The target is a PPPDE domain-containing protein from Dothideomycetidae.

Target sequence: MAHAPTMTTVHINIIVYKGSPLDYTQYRHTALWLRFADGSPSLLAHIIGPLGGFIFEWKQSSKPWETQRYAKTVDVGCLTVAATPTQTVQALQSTPIKNRDREFNCQTWVENALKRLKDAGFLSEEAYSKGVDGMVEAIAEAEAEDTEELE

Starting minibinder sequence: KKVITVEALKKMRRMYKKLSKEEKKEIIEEMKEEIEEVVEEIVKEKEEKGYKVEVHFDEDEIKYYLVLTPSNGGGKKKKLNIQWLILVKILKR

Predicted starting complex, target first:
Amino acid sequence: MAHAPTMTTVHINIIVYKGSPLDYTQYRHTALWLRFADGSPSLLAHIIGPLGGFIFEWKQSSKPWETQRYAKTVDVGCLTVAATPTQTVQALQSTPIKNRDREFNCQTWVENALKRLKDAGFLSEEAYSKGVDGMVEAIAEAEAEDTEELE
Amino acid sequence: KKVITVEALKKMRRMYKKLSKEEKKEIIEEMKEEIEEVVEEIVKEKEEKGYKVEVHFDEDEIKYYLVLTPSNGGGKKKKLNIQWLILVKILKR
């Protein structure tokens, strides 16, 4: 195959999507968006599926905001160490998927994934706090029936 | 400041939704200054994003909401419920 991939600076954002069928706080979807300083294709990593049936998914995603469901991008920061895209995805994939916990969803998965990186020393306390704070505020901005266009 | 987790937000939403109108009025009055500071912060953030902001209080639902008008005329007015955002910002203080 190609020669070994290069370790590079990894930037992490959280992408927040509007809930469906109504944009309630608990229905907002969250995903980790990974950007690599060496120009490798950006990746989206999250869990998907129905309650109790979540699975880890990752995919290339250069423009995660290009969807009608896009709500907001939350900045987290950079990993404290250089890594390859594969190393980064594997680290995130190791985050437990707690399908037997009825309070568990994509939001708690993202929070847990960032906490695991922080606890391992791969994400600073400041980046972790900024990311979680921003995500909680972004999902708290969910608004179903109270938003209307006024002319 | 402390970090409010997703789990904590879920619990607080459930607790707040169960409060009576009288209980909500009591909390808002007790925390009026803190709430006004947080609302001002939220207004400032929306103004920085290009909105003219009107702050309203709904006496029947016991909640604050915003009416946002794009300053450049590029969009329609919208009404934004900020109930959960206020709660989150207060609890981080």
């Amino acid at each position: 195959m190609a020669h070994a991939p290069t370790m590079t600076t990894v930037h992490i954002n959280i992408i927040v999507y509007k809930g469906s069928p109504l944009d309630y706080t608990q229905y907002r979807h969250t995903a980790l968006w990974l950007r690599f300083a060496d120009g490798s294709p950006s990746l989206l990593a999250h869990i998907i599926g129905p309650l109790g049936g979540f699975i880890f998914e990752w995919k290339q995603s250069s423009k995660p905001w290009e969807t009608q469901r896009y709500a907001k991008t939350v900045d987290v920061g950079c990993l404290t160490v250089a890594a390859t895209p594969t190393q980064t995805v594997q680290a995130l994939q190791s985050t437990p998927i707690k399908n037997r916990d009825r309070e568990f969803n994509c939001q708690t998965w993202v929070e847990n994934a960032l906490k695991r990186l922080k606890d391992a020393g791969f994400l600073s306390e400041e980046a972790y706090s900024k990311g979680v704070d921003g995500m909680v505020e972004a999902i708290a901005e969910a608004e179903a029936e109270d938003t209307e266009e006024l002319e | 400041k402390k970090v409010i987790t997703v789990e904590a937000l879920k619990k607080m939403r459930r607790m707040y939704k169960k409060l009576s109108k009288e209980e909500k009025k009591e909390i808002i009055e007790e925390m009026k200054e803190e709430i006004e500071e947080v609302v001002e912060e939220i207004v400032k953030e929306k103004e920085e994003k290009g909105y003219k902001v009107e702050v309203h209080f709904d006496e029947d639902e016991i909640k604050y909401y915003l009416v946002l008008t794009p300053s450049n005329g590029g969009g329609k007015k919208k009404k934004l419920n900020i109930q959960w955002l206020i709660l989150v910002k207060i609890l981080k203080r």

All structures and effects described here are computed predictions of the binding interface, not measurements.

The first mutant combines the binder substitutions V3->M, K10->Y and M31->K. V3 rests against target S129 and V132, K10 in helix 1 hydrogen-bonds to the backbone of target E103, and M31 has no stable contact. The set is predicted to improve binding and becomes the current lead. M3 additionally reaches target Y128, and Y10 lies against target Q26 while hydrogen-bonding to N105 and Q107. K31 stays off the target, so the gain probably comes from the other two, though neither is isolated.

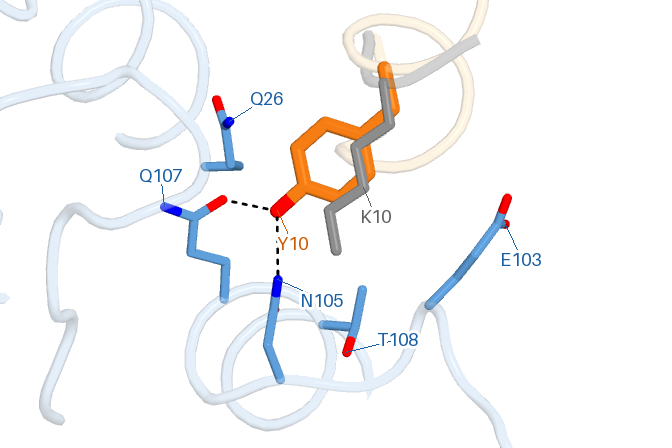
K10->Y near target Q26, E103, N105, Q107 and T108, with the old side chain in gray, the new one in orange and target residues in blue. These views use one predicted model apiece and draw its polar contacts as dashes; the text counts only contacts that most of the models share.

Next, R13->N is paired with Y65->F. R13, in helix 1, hydrogen-bonds to target T25 and Q26, leans on T25 and forms a salt bridge with E145, while Y65 makes no lasting contact. Computed binding goes down. Neither new residue engages the target, and the likely cause is that asparagine lacks arginine's reach and charge.

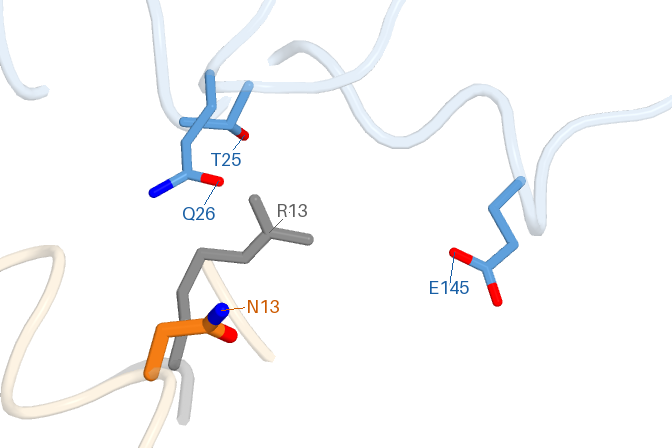
R13->N with target T25, Q26 and E145.

K2->R alters a loop residue that only grazes target D133. The substitution is predicted to be tolerated, without gain, and the lead is kept. R2 remains just as peripheral, as might be expected when one long cation replaces another, although binder R13 no longer rests on target T25.

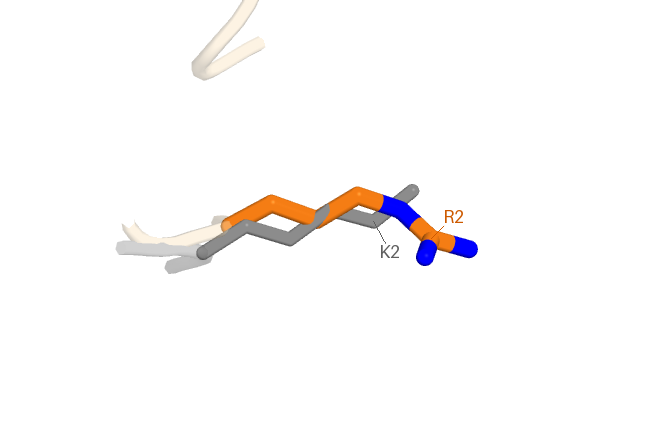
K2->R, with no target residue close enough to be drawn.

In strand 3, L80->I replaces a leucine in faint contact with target E141, D146 and T147. Computed binding is essentially unchanged. I80 settles against target E143, a contact that apparently adds too little to displace the lead.

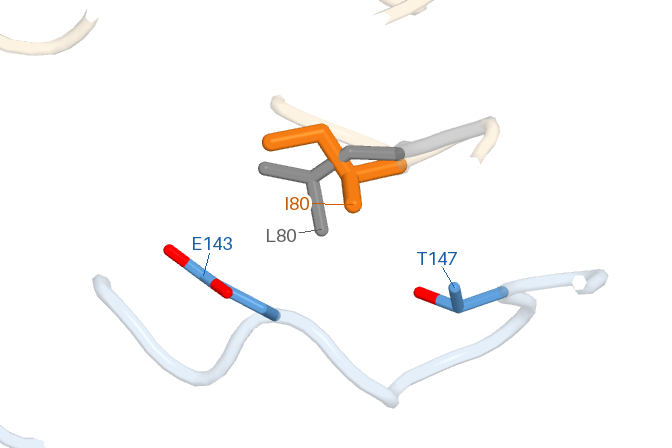
L80->I with target E143 and T147, the old binder overlaid on the new pose.

The following mutant carries L9->Q, L85->A and K89->R. L9 in helix 1 sits against target V136 and I139; in helix 3, L85 contacts target E137 and K89 forms a salt bridge with it. The calculation disfavors this combination. No reliable binding pose emerges, so the new contacts cannot be read. A polar glutamine on a hydrophobic patch and the bulk lost at position 85 are both plausible causes.

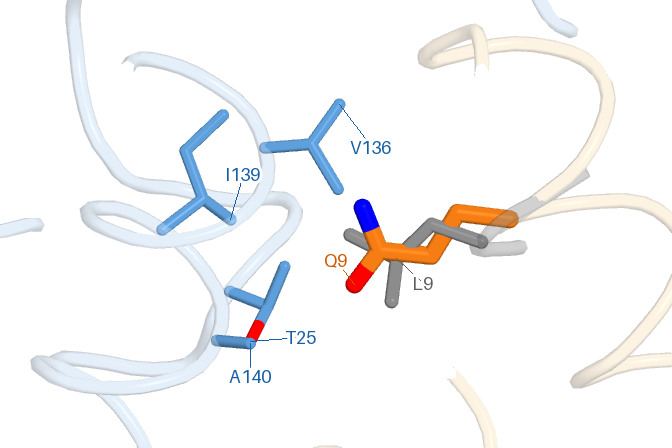
L9->Q with target T25, V136, I139 and A140.

V6->A shortens a helix 1 residue that nestles against target Q107, T108 and E111 and hydrogen-bonds to E111 through its backbone. This is predicted to impair binding. A6 keeps the backbone bond but gives up the side-chain packing, and binder I4 loses contact with target V136. Alanine seems too small for the site, and a new hydrogen bond from binder K92 to the target D133 backbone does not compensate.

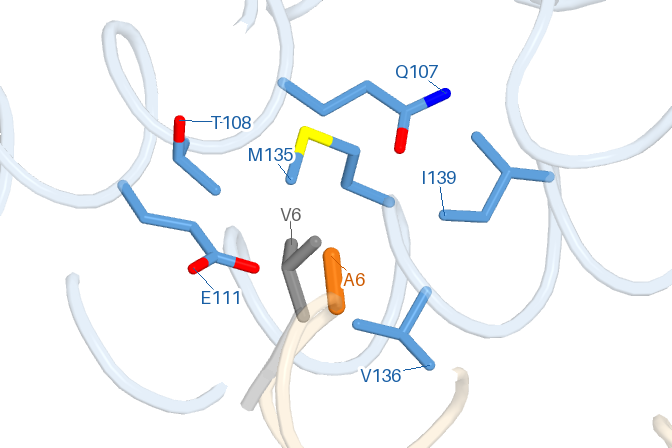
V6->A with target Q107, T108, E111, M135, V136 and I139.

V6->H puts a polar ring in place of the same valine, between target Q107, T108 and E111. Computed binding falls. H6 retains the backbone bond and both touches and hydrogen-bonds to Q107, but no longer packs against T108 or E111. Binder I4, L9 and L85 lose contacts with target V136, I139 and E137, respectively, suggesting that the ring unseats the surrounding interface.

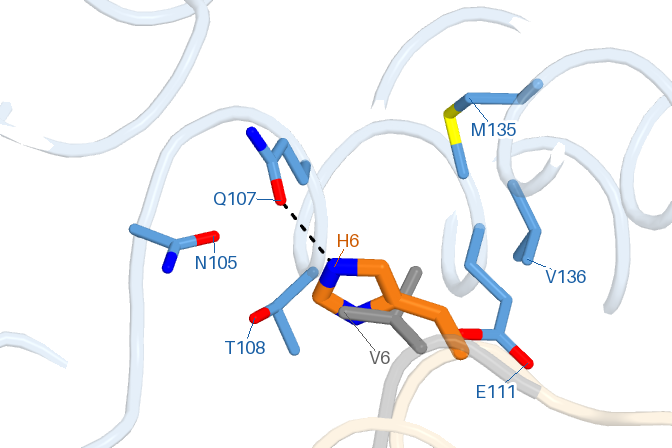
V6->H with target N105, Q107, T108, E111, M135 and V136.

K46->D and K79->L are made together. K46 in helix 2 forms a salt bridge with target E141, and K79 in strand 3 lies on target L150. The calculation registers little difference, and the lead stands. L79 preserves the L150 contact, D46 has no steady partner, and binder Y10 slips off target Q26. The salt bridge may be dispensable, unless the leucine offsets its loss.

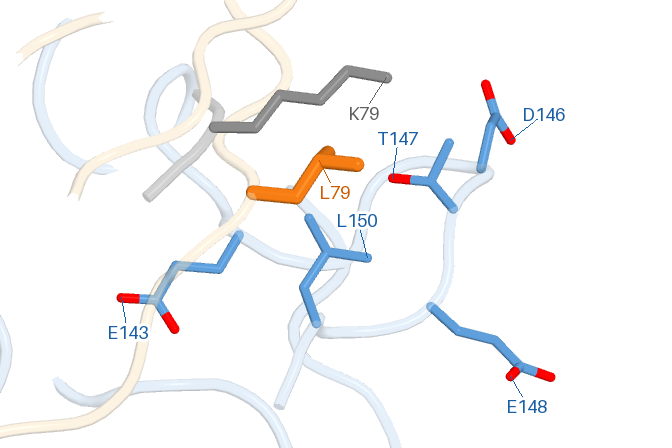
K79->L with target E143, D146, T147, E148 and L150.

L80->E introduces a charge where leucine skims target E141, D146 and T147. It is predicted to be tolerated, with no advantage over the lead. E80 only brushes target E143 and T147, and binder T5 loses its contact with target E111. Position 80 appears too loosely engaged for even an acid near acidic neighbors to matter much.

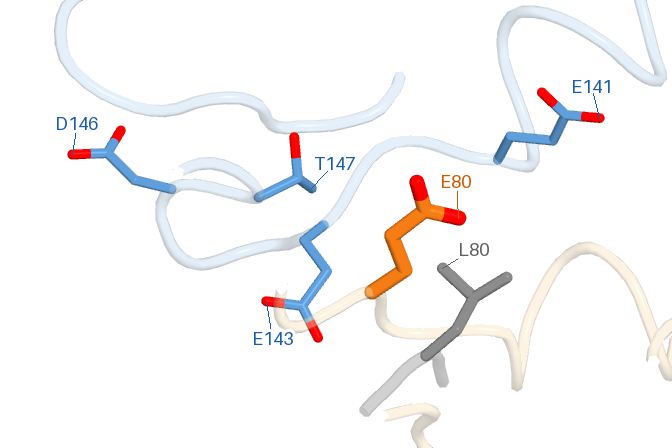
L80->E with target E141, E143, D146 and T147.

Another mutant joins R13->S with K46->Q, replacing the arginine that holds target T25, Q26 and E145 and the lysine paired with target E141. The pair is predicted to be damaging. Neither new side chain keeps a stable contact. Since the K46 salt bridge was lost earlier without evident cost, the short, polar serine is the likelier cause.

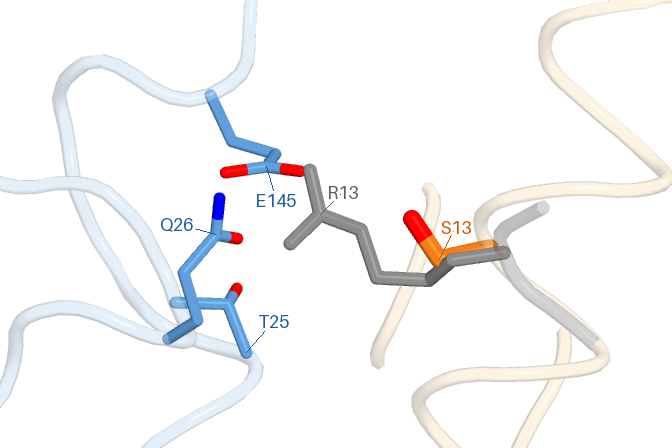
R13->S with target T25, Q26 and E145.

In helix 3, W84->Y accompanies V88->I. In the current lead, W84 lies against target E145 and hydrogen-bonds to it, and V88 contacts target V136. Computed binding goes up, and this mutant becomes the lead. Y84 now rests on target E143, I88 lightly touches V136 and A140, and binder L80 gains packing against target E141. A subtle reseating may be responsible, but the contacts do not clearly explain the gain.

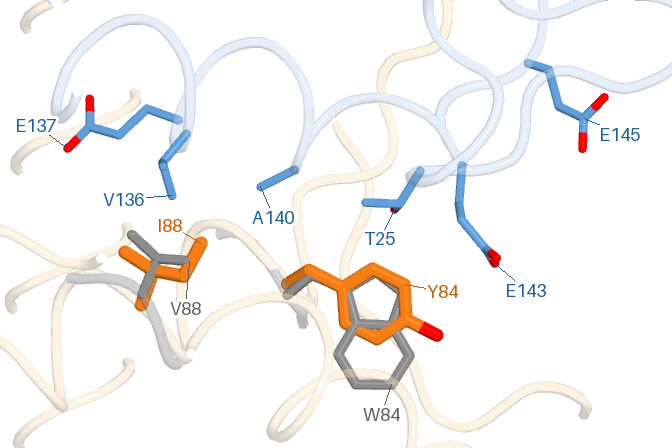
W84->Y and V88->I with target T25, V136, E137, A140, E143 and E145.

V6->F enlarges the residue held by target Q107, T108 and E111. It is predicted to impair binding severely. F6 touches Q107 and E111 and extends to target M135, V136 and I139, but the T108 contact and the backbone hydrogen bond to E111 disappear. The ring probably props helix 1 out of position. Together with alanine and histidine, this points to a site closely matched to valine's size.

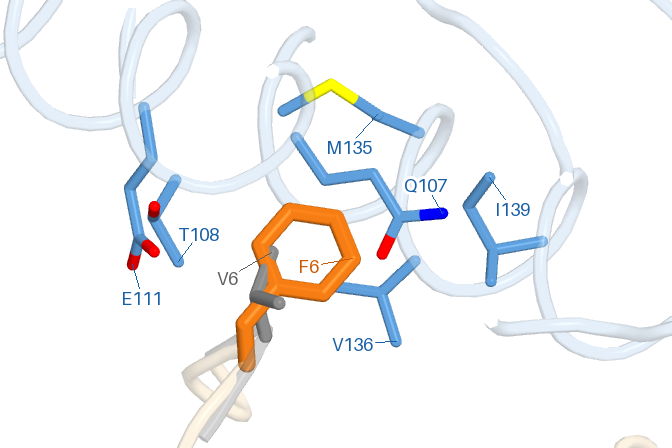
V6->F with target Q107, T108, E111, M135, V136 and I139.

R14->Q, L80->F and L85->I form the next mutant. R14 in helix 1 makes a salt bridge with target E103, L80 contacts target E141 and A144, and L85 contacts target E137. The combination is disfavored by the calculation. Q14 has no steady partner, F80 keeps only E141, and I85 shifts to E141. Binder E7 also ends up close to the like-charged target E103. Replacing an attraction with a repulsion there may explain the decline, though the other substitutions could contribute.

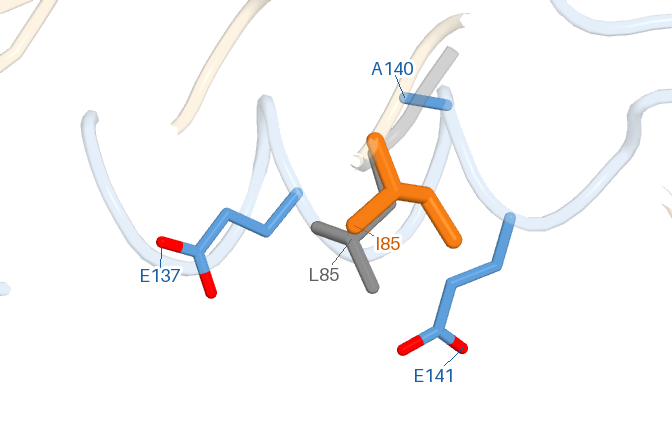
L85->I with target E137, A140 and E141.

K49->E reverses the charge of a helix 2 residue lying near target K72. The calculation favors it, and it is carried forward. E49 makes only slight contact with K72 in this model, so the benefit probably comes from relieving repulsion between the lysines and presenting a complementary charge.

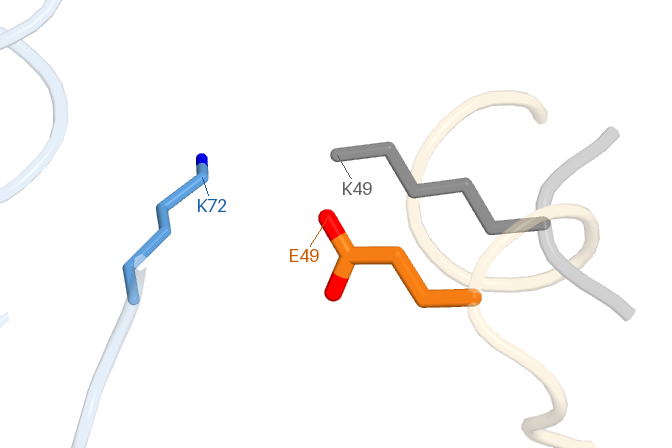
K49->E with target K72.

Helix 1 then receives E7->L, A8->G and R13->I. E7 and A8 have no stable contacts, while R13 now lies against target D146 and forms a salt bridge with it. This set is predicted to be advantageous and becomes the lead. L7 packs against target E103 and T108, I13 rests on target T25, and G8 stays free, while binder K92 loses its packing on target D133. Leucine removes an acid from the vicinity of E103, and isoleucine keeps a hold on T25 that asparagine and serine could not. Either may account for the gain.

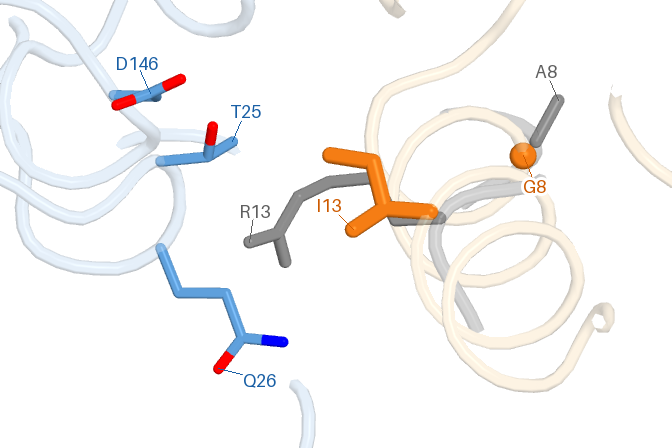
R13->I and A8->G with target T25, Q26 and D146.

T5->Y changes the loop residue just before helix 1, which touches target E111. Computed binding rises, and the substitution is retained. Y5 keeps E111 and also reaches target V132, while binder M3 trades target Y128 for D133. The aromatic ring likely covers surface that threonine is too short to reach.

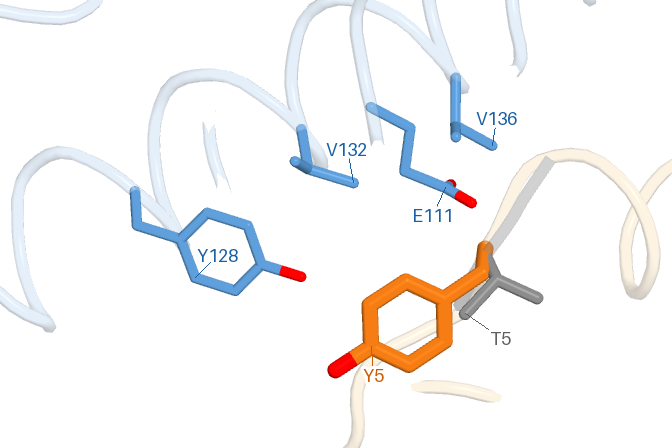
T5->Y with target E111, Y128, V132 and V136.

E49->R is combined with L85->F. In the current lead, E49 forms a salt bridge with target K72, and L85 lies against target E137 and E141. Computed binding drops sharply, and the lead is kept. The complex cannot be placed with confidence. Arginine would restore the repulsion with K72 and phenylalanine may crowd the target helix, but their effects cannot be separated.

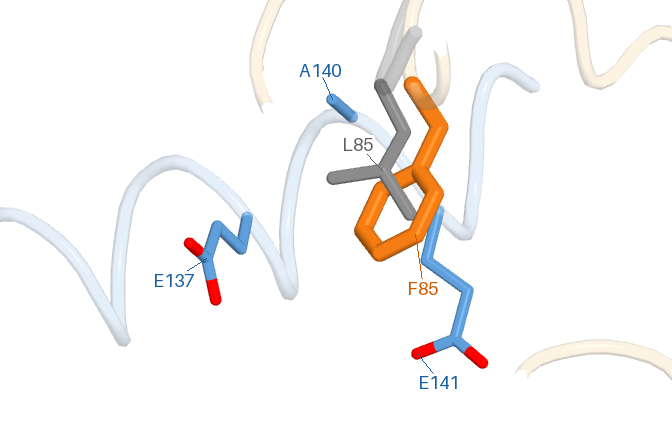
L85->F with target E137, A140 and E141.

The best design overall carries V3->M, T5->Y, E7->L, A8->G, K10->Y, R13->I, M31->K, K49->E, W84->Y and V88->I. It is predicted to bind far better than the starting design, with a confidently modelled interface.

Final sequence: KKMIYVLGLYKMIRMYKKLSKEEKKEIIEEKKEEIEEVVEEIVKEKEEEGYKVEVHFDEDEIKYYLVLTPSNGGGKKKKLNIQYLILIKILKR

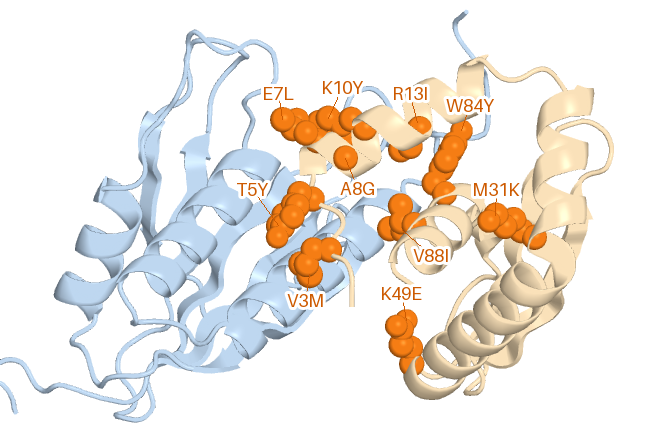
The final complex, with the target in pale blue, the binder in pale orange and side chains that differ from the start as orange spheres.

Against this target, the predictions favor close packing by binder helix 1 and its preceding loop. Position 6 needs a compact, branched side chain, valine, against target Q107, T108 and E111, with its backbone bond to E111 intact. Tyrosine at position 5 covers target E111 and V132, and L9 covers V136 and I139. M3, L7, Y10 and I13 extend the interface, Y10 with hydrogen bonds to target N105 and Q107, although each is supported only as part of a combination. In helix 3, aliphatic L85 and I88 lie along target V136, E137 and E141.

Around this core, the predictions favor complementary charges: an acid at binder position 49 facing target K72, R14 facing target E103, and K89 and K92 facing target E137 and D133, the last two retained without being tested alone. Positions 2 and 80 tolerate some variation. The calculations argue against alanine or rings at position 6 and a positive charge at 49. Less directly, they also argue against short polar residues at 13, a polar residue at 9, losing the charge at 14 and replacing the leucine at 85.